The target is a copper chaperone from Chloroflexota, or possibly one domain of it.

Target sequence: MRTVRFQVADMHCAACVMRLEGLEDELEGVERVEASYHRQQMEVTFDEARLPLEAITAAAAKMGYPIQLIE

Starting minibinder sequence: SEEEIMERIRFFKRKFARMRRKMEEYKKMDDEESRQLFKLYEKYDRIIEKLFRKLEIAPRKEKEKILDELERVFEKFVDERERVKEAFRSR

Folding the sequences together gives this model.
């Protein structure tokens, strides 16, 4: 399991958080998504052997939320 | 539509199941933030469970109203969760 953080500039409210945390159900291999609209950040825990990082960014963008990896 | 209603029910049931899983994790932790999160999760667990019981027996038109209330309740939960986490972030 790997945990990464993303900047999510377009996430402004609880509804946005609920939608992005839905990645837990959309992507097989995602264990947990925790988002904060105050920080505009999303933390994703996933199985890197099953799911490439790029799948997470693509799925979020498809939902309307372009995201950027934070190191 | 009936399909749309069923999809919304599945969506909120998945969120409720994950919420209960997190609640059990916080129950086992021994810091003040975790205790406050557990109490918050426990409060919303009771509210959401009551709404699901109403949903099970409601006619189709009332199901949409209950699902709208579930959405508002989950959004309020996210707002309160945010406030608890922010209160402890600078400590």
């Amino acid at each position: 399991m790997r945990t990464v953080r993303f900047q999510v500039a377009d996430m402004h409210c609880a509804a946005c958080v609920m939608r992005l945390e839905g990645l837990e159900d959309e992507l097989e291999g995602v264990e947990r998504v925790e988002a904060s609209y105050h920080r505009q950040q999303m933390e994703v825990t996933f199985d890197e052997a099953r799911l490439p990082l790029e799948a997470i960014t693509a799925a979020a963008a498809k939902m309307g939320y372009p995201i950027q990896l934070i190191e | 539509s009936e399909e749309e209603i069923m999809e919304r029910i599945r969506f909120f049931k998945r969120k409720f199941a994950r919420m209960r899983r997190k609640m059990e994790e916080y129950k086992k932790m021994d810091d003040e933030e975790s205790r406050q999160l557990f109490k918050l999760y426990e409060k919303y667990d009771r509210i959401i469970e009551k709404l699901f019981r109403k949903l099970e027996i409601a006619p189709r038109k009332e199901k949409e109203k209950i699902l709208d209330e579930l959405e508002r309740v989950f959004e309020k939960f996210v707002d309160e969760r945010e406030r608890v986490k922010e209160a402890f972030r600078s400590r």

Every structure and binding effect described here is a prediction from computer-generated interfaces, and none is measured.

Does R14K weaken or strengthen the binder's association with the target? It is predicted to do neither. On the binder's first helix, R14 rests against target D25 and forms a salt bridge with it. Lysine keeps the packing without the bridge, which suggests that this charge pair matters little. The starting design remains the current lead.

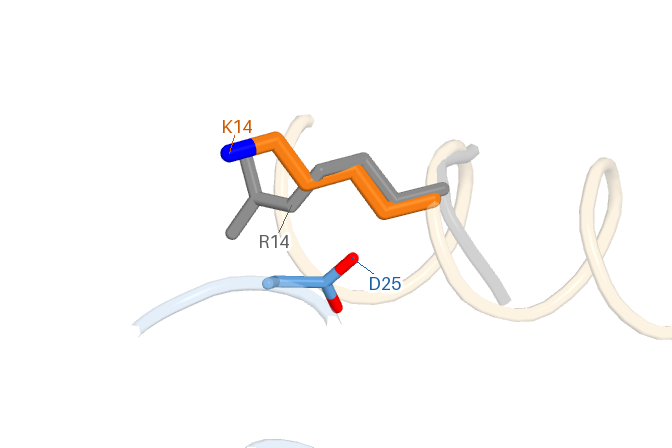
R14K beside target D25, with the old side chain in gray, the new one in orange and the target in blue. The close-ups each come from a single predicted structure, whose polar contacts are dashed; the text goes by what most predictions agree on, which may be fewer bonds.

Could you tell me whether F74W makes a weaker binder? Yes, weaker in the prediction. Phenylalanine and tryptophan both lie against target M18 from the binder's third helix. Farther along, binder E86 gains a salt bridge to target R39, but binder E82 loses its hold on target H38. The larger ring may shift the helix, and it is not kept.

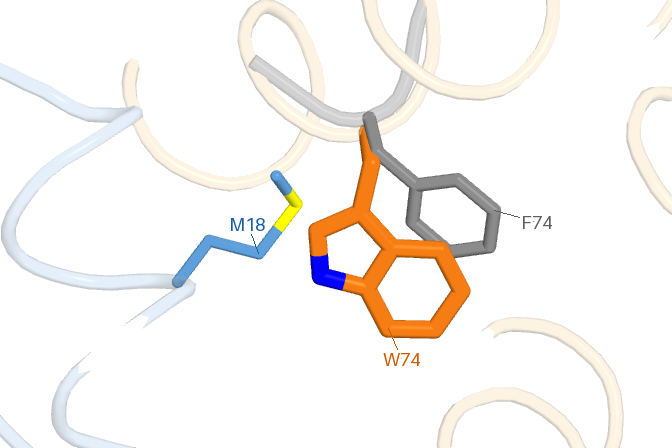
F74W beside target M18.

What would you expect R14S+F74W to do to binding strength? Probably weaken it. Serine replaces the salt bridge and packing at target D25 with a hydrogen bond, tryptophan again meets target M18, and binder E75 slips off target A15. Since F74W is unfavorable alone, serine need not be at fault. Both are dropped.

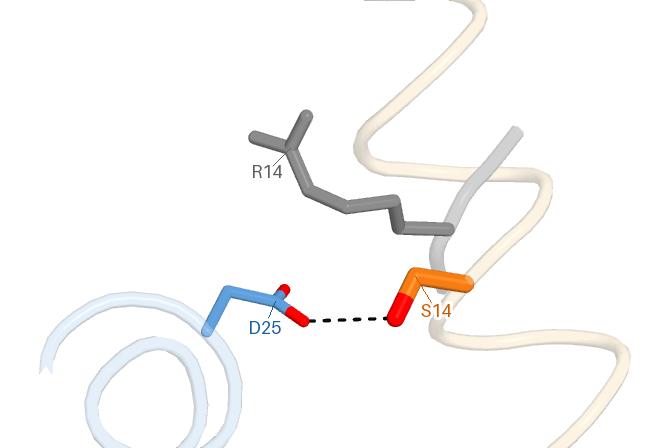
R14S beside target D25.

Does E82Q loosen or tighten the association? It is predicted to loosen it. Binder E82, on the third helix, lies along target S36, Y37 and H38, hydrogen bonding to S36 and the loop backbone. Glutamine makes similar contacts, so these do not explain the setback. A negative charge may be preferable near target H38 and R39, and glutamate stays.

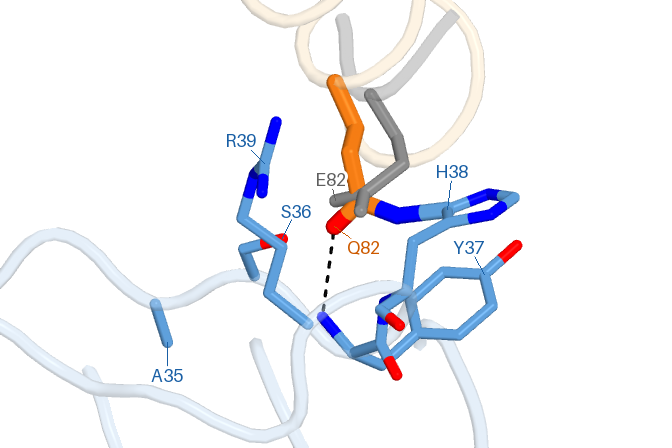
E82Q with target A35, S36, Y37, H38 and R39.

Might E71H+E82N make this a weaker binder? Yes, far weaker by prediction. Binder E71, also on the third helix, only grazes target M18, whereas E82 is closely engaged with the target's loop. The variant cannot be placed reliably, so its contacts are unknown. Losing both charge and length at 82 is a plausible cause, though histidine may contribute. Neither is kept.

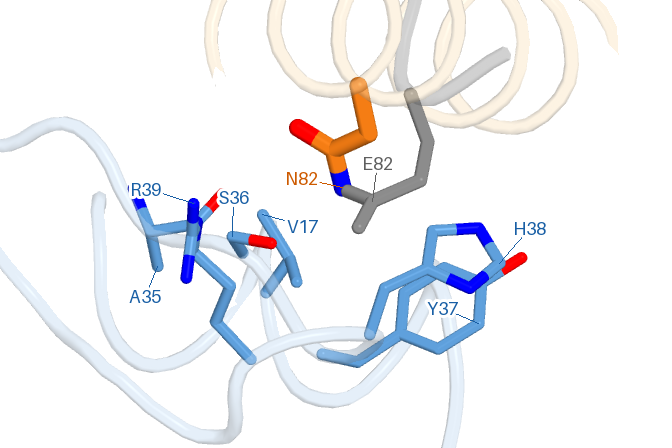
E82N with target V17, S36, Y37 and H38 among the surrounding residues.

What should K22R do to binding, if anything? Probably strengthen it. On the first helix, binder K22 pairs with target E34 while sitting near the like-charged target R32. Arginine keeps that pairing and also packs against R32, perhaps because flat guanidinium groups can stack despite their charge. Binder E25 and E86 gain salt bridges to target R32 and R39, respectively. This variant becomes the current lead.

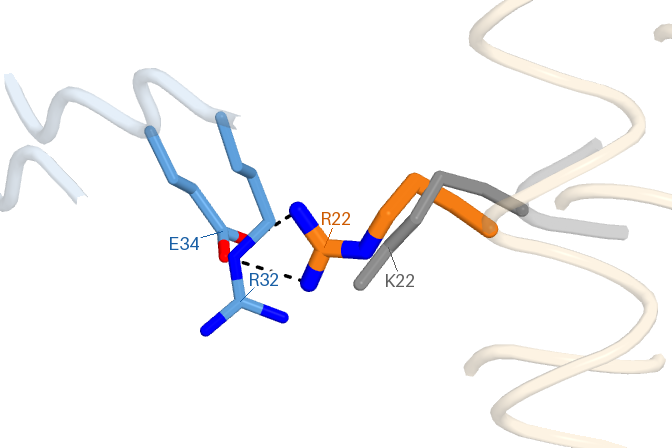
K22R with target R32 and E34.

Does E71M+E86D weaken or strengthen the association? It strengthens the predicted association. Where binder E71 has no lasting contact, methionine offers a flexible, nonpolar partner to target M18. Near the end of the third helix, the shorter D86 keeps a hydrogen bond to target H38 but gives up packing there and the bridge to target R39. Binder R81 also reaches the backbone of target A35. Neither mutation can be credited alone, and both join the current lead.

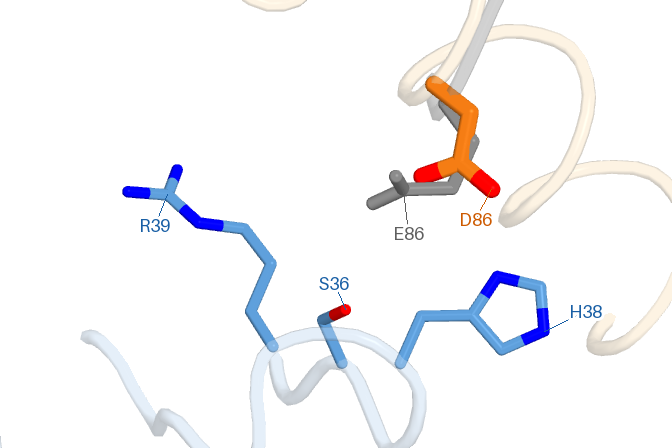
E86D with target S36, H38 and R39.

Can you say whether R14K+D86N gives a weaker binder? Yes, the prediction is weaker. Lysine again lacks the bridge to target D25. Asparagine still hydrogen bonds to target H38 and now packs against it, but binder E82 loses its packing there and binder R81 releases target A35. Because R14K was neutral earlier, the lost charge at 86 is the likelier cause, though this step does not isolate it. Both are discarded.

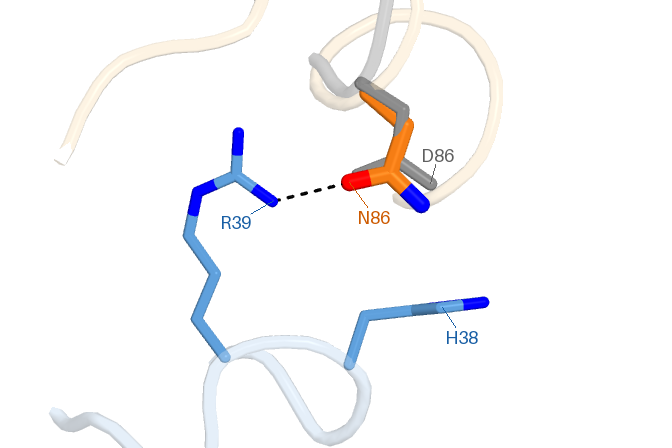
D86N with target H38 and R39.

What would you expect from K15P+R81S? Probably little change in binding. Proline, on the first helix, still touches target M18 but cannot make lysine's hydrogen bond to its backbone. Serine, on the third, abandons R81's contacts with target E21, E34 and A35. Binder F11 and F12 meanwhile settle onto the target's helix, which may offset these losses and those of salt bridges from binder R14 and R18. The current lead is unchanged.

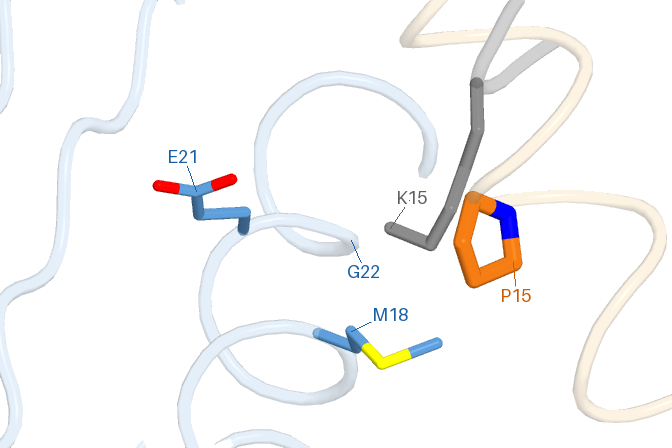
K15P with target M18, E21 and G22.

Does R14N weaken or strengthen the interaction? Neither, according to the prediction. Asparagine rests against target D25 without arginine's salt bridge, much as lysine does. Binder position 14 therefore seems not to need a positive charge, but with nothing gained, arginine stays.

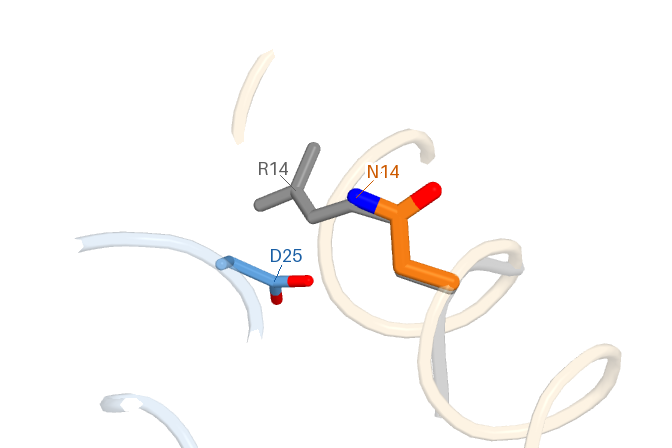
R14N beside target D25.

Would you say E82D makes a weaker binder? Yes, a far weaker one is predicted. Aspartate keeps the charge and the contacts with target S36 and H38, but loses both the packing on target Y37 and the hydrogen bond to its backbone. It is one carbon shorter, so reach appears crucial. Together with E82Q, this suggests that the site wants glutamate's length and charge alike, and E82 is retained.

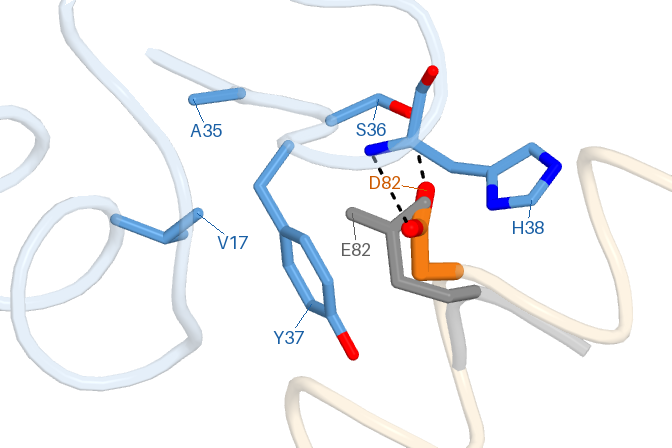
E82D with target V17, A35, S36, Y37 and H38.

How would you expect K15A to affect binding? Probably strengthen it. Binder K15 packs against target M18 and hydrogen bonds to its backbone, while alanine hardly reaches it. Binder F12 now contacts M18, and binder R18 takes up the backbone bond and lies against target E21, although salt bridges to target E24 and D25 are lost. A small, helix-friendly residue may let its neighbors fit better. K15A joins the current lead.

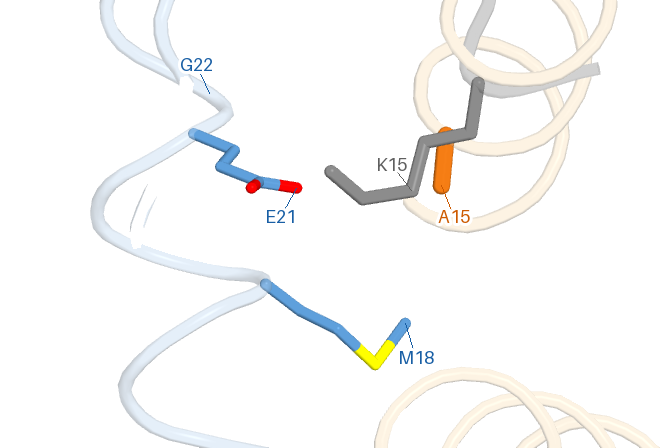
K15A with target M18, E21 and G22.

Does R21F+F74Y loosen or tighten the association? It greatly loosens the predicted association. Binder R21, on the first helix, forms salt bridges with target E24 and D25, an acidic patch where phenylalanine finds no stable partner. Tyrosine still meets target M18 but brings a hydroxyl to a nonpolar contact. Binder V78 and E82 also pull away from target A14 and Y37, respectively. Either mutation could be responsible, and both are dropped.

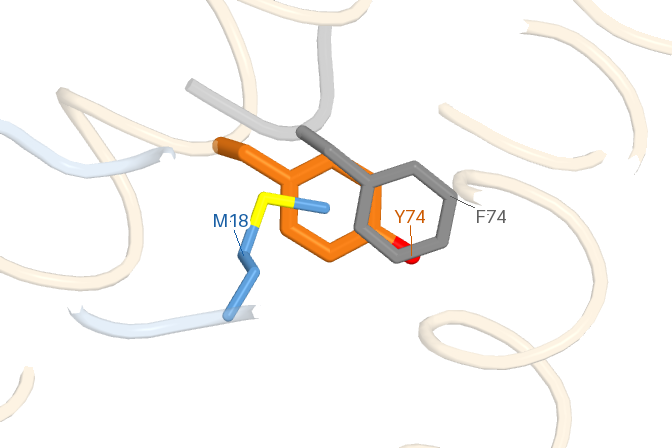
F74Y beside target M18.

Could you tell me if R18K+E75N leaves a weaker binder? Yes, much weaker in the model. From the first helix, binder R18 lies across target E21, E24 and D25 and hydrogen bonds to the backbone of target M18 and E21. Lysine forms salt bridges with E24 and D25 but loses the backbone bonds. On the third helix, N75 touches target A14 just as glutamate does. The contacts point toward position 18 without proving it, and neither mutation is kept.

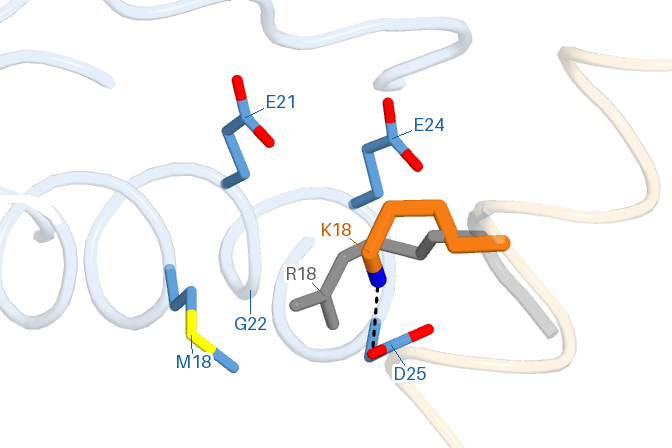
R18K with target M18, E21, G22, E24 and D25.

What, if anything, should R22K do to binding? Probably weaken it. In the current lead, binder R22 pairs with target E24 and packs against target R32. Lysine keeps both contacts and adds others to target E21 and the V33 backbone, so the contacts do not account for the result. It does agree with the earlier K22R step, and arginine stays.

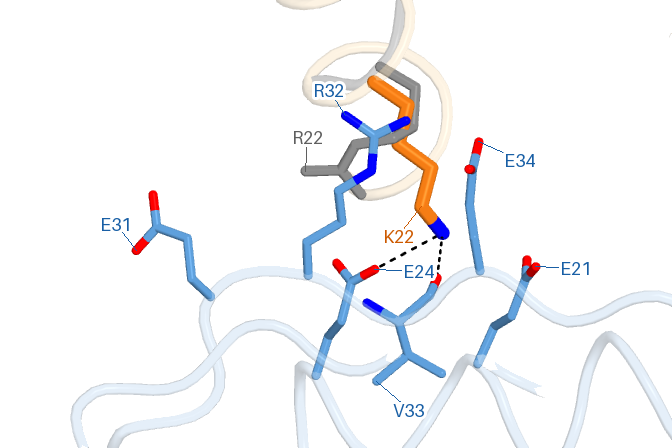
R22K with target E21, E24, E31, R32, V33 and E34.

Does R18T+R21K weaken or strengthen the association? It is predicted to weaken it sharply. Threonine only brushes target E24 and D25, apparently too short to replace binder R18's backbone bonds and packing. Binder K21 keeps a bridge to target E24 but trades D25 for E31. Both mutations reduce contact with target D25, and their effects cannot be separated. The pair is discarded.

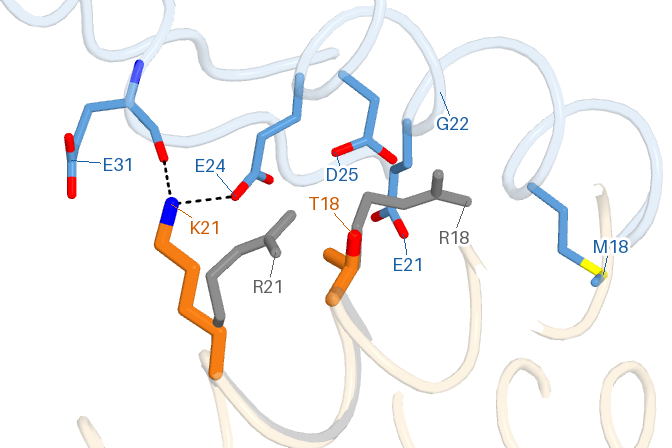
R18T+R21K with target M18, E21, G22, E24, D25 and E31.

Might R18K alone make a weaker binder? Yes, it is predicted to be far weaker. Lysine keeps the salt bridge to target D25, yet loses the backbone bonds to target M18 and E21 and much of the packing. This mutation is thus enough to cause a large loss without E75N. Arginine's broad tip, able to donate hydrogen bonds in several directions, seems to supply what charge alone cannot, and it stays.

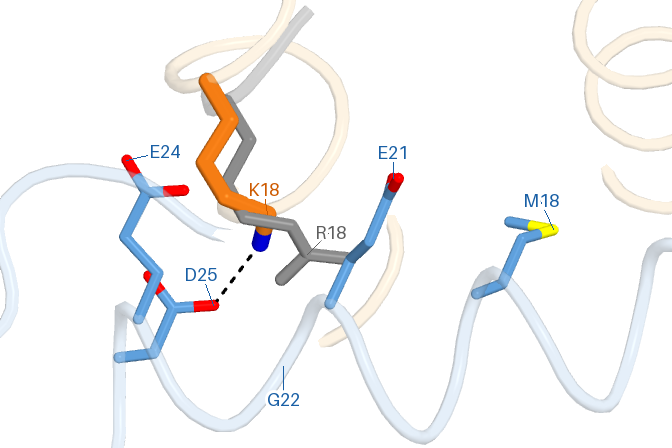
R18K with target M18, E21, G22, E24 and D25.

What would you expect E25S to do to binding strength? Probably lower it. Binder E25, on the first helix, forms a salt bridge with target R32, whereas the short, neutral serine makes no lasting contact. The glutamate may also ease repulsion between that arginine and binder R22. It is retained.

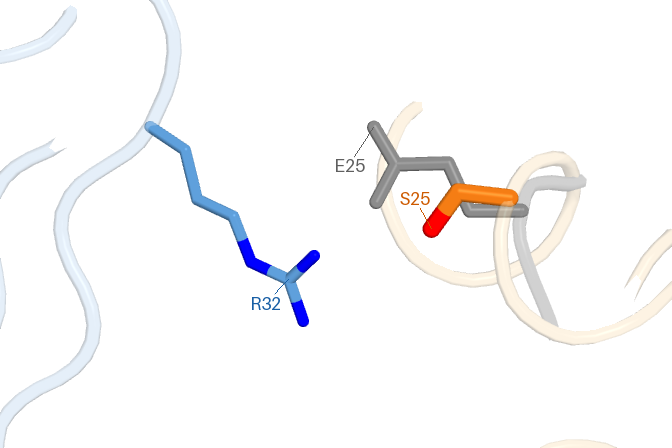
E25S beside target R32.

Does P59G+K85R weaken or strengthen the association? It is predicted to strengthen it. Binder position 59 sits in a loop and has no steady contact with the target as either proline or glycine. On the third helix, K85's salt bridge with target E34 gives way to a hydrogen bond from arginine to the backbone of target A35. That bond may help, but so might a more flexible loop, and this step cannot tell them apart. Both mutations are carried forward.

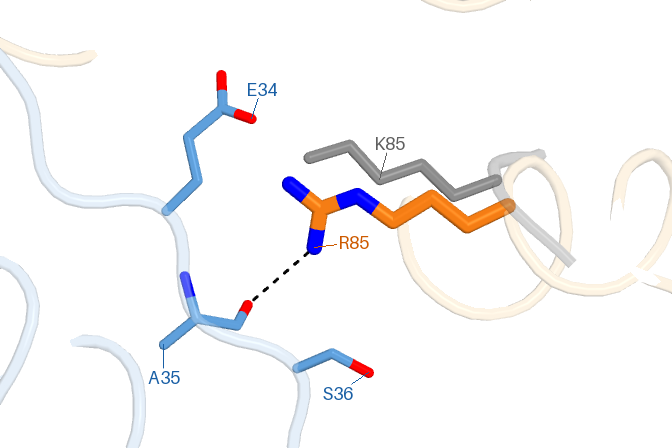
K85R with target E34, A35 and S36.

The best design overall carries K15A+K22R+P59G+E71M+K85R+E86D. Its interface is modelled with confidence, and its predicted binding is far better than that of the starting design.

Final sequence: SEEEIMERIRFFKRAFARMRRRMEEYKKMDDEESRQLFKLYEKYDRIIEKLFRKLEIAGRKEKEKILDELMRVFEKFVDERERVRDAFRSR

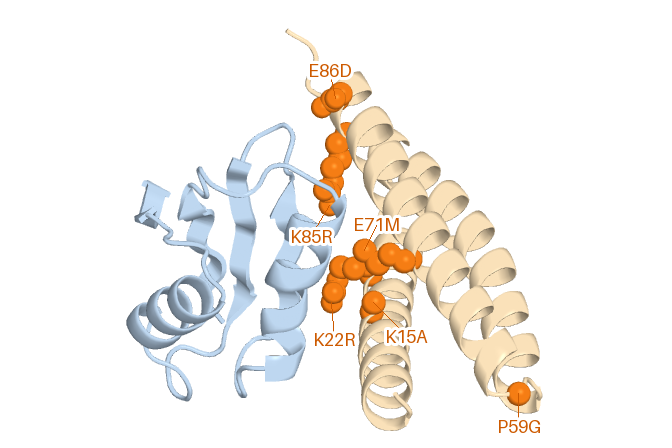
The final complex, with the target in pale blue, the binder in pale orange and side chains that differ from the start as orange spheres.

For this target, the predictions favor arginines on the binder's first helix, facing the acidic patch of target E21, E24 and D25. Binder R18 has the clearest support, probably because it joins charge pairing with backbone hydrogen bonds. Arginine also beats lysine at binder position 22, with binder E25 nearby to pair with target R32. Binder R21 fits the patch too, though it is never changed alone. Alanine is preferred to lysine at binder position 15, while position 14 tolerates lysine or asparagine.

Around target A14, A15, V17 and M18, the favored design presents nonpolar side chains: binder F11, F12, M71, F74 and V78. Along the target's A35 to H38 stretch, it relies on a full-length glutamate at binder position 82, accompanied by R85 and D86. Those two, like M71, are supported only as parts of paired mutations.

The predictions argue against shortening or neutralizing binder E82, replacing binder R18 or R22 with lysine, removing the acid at binder position 25, and enlarging binder F74 to tryptophan. At this interface, keeping a side chain's charge is often not enough, and its reach and shape appear to matter as well.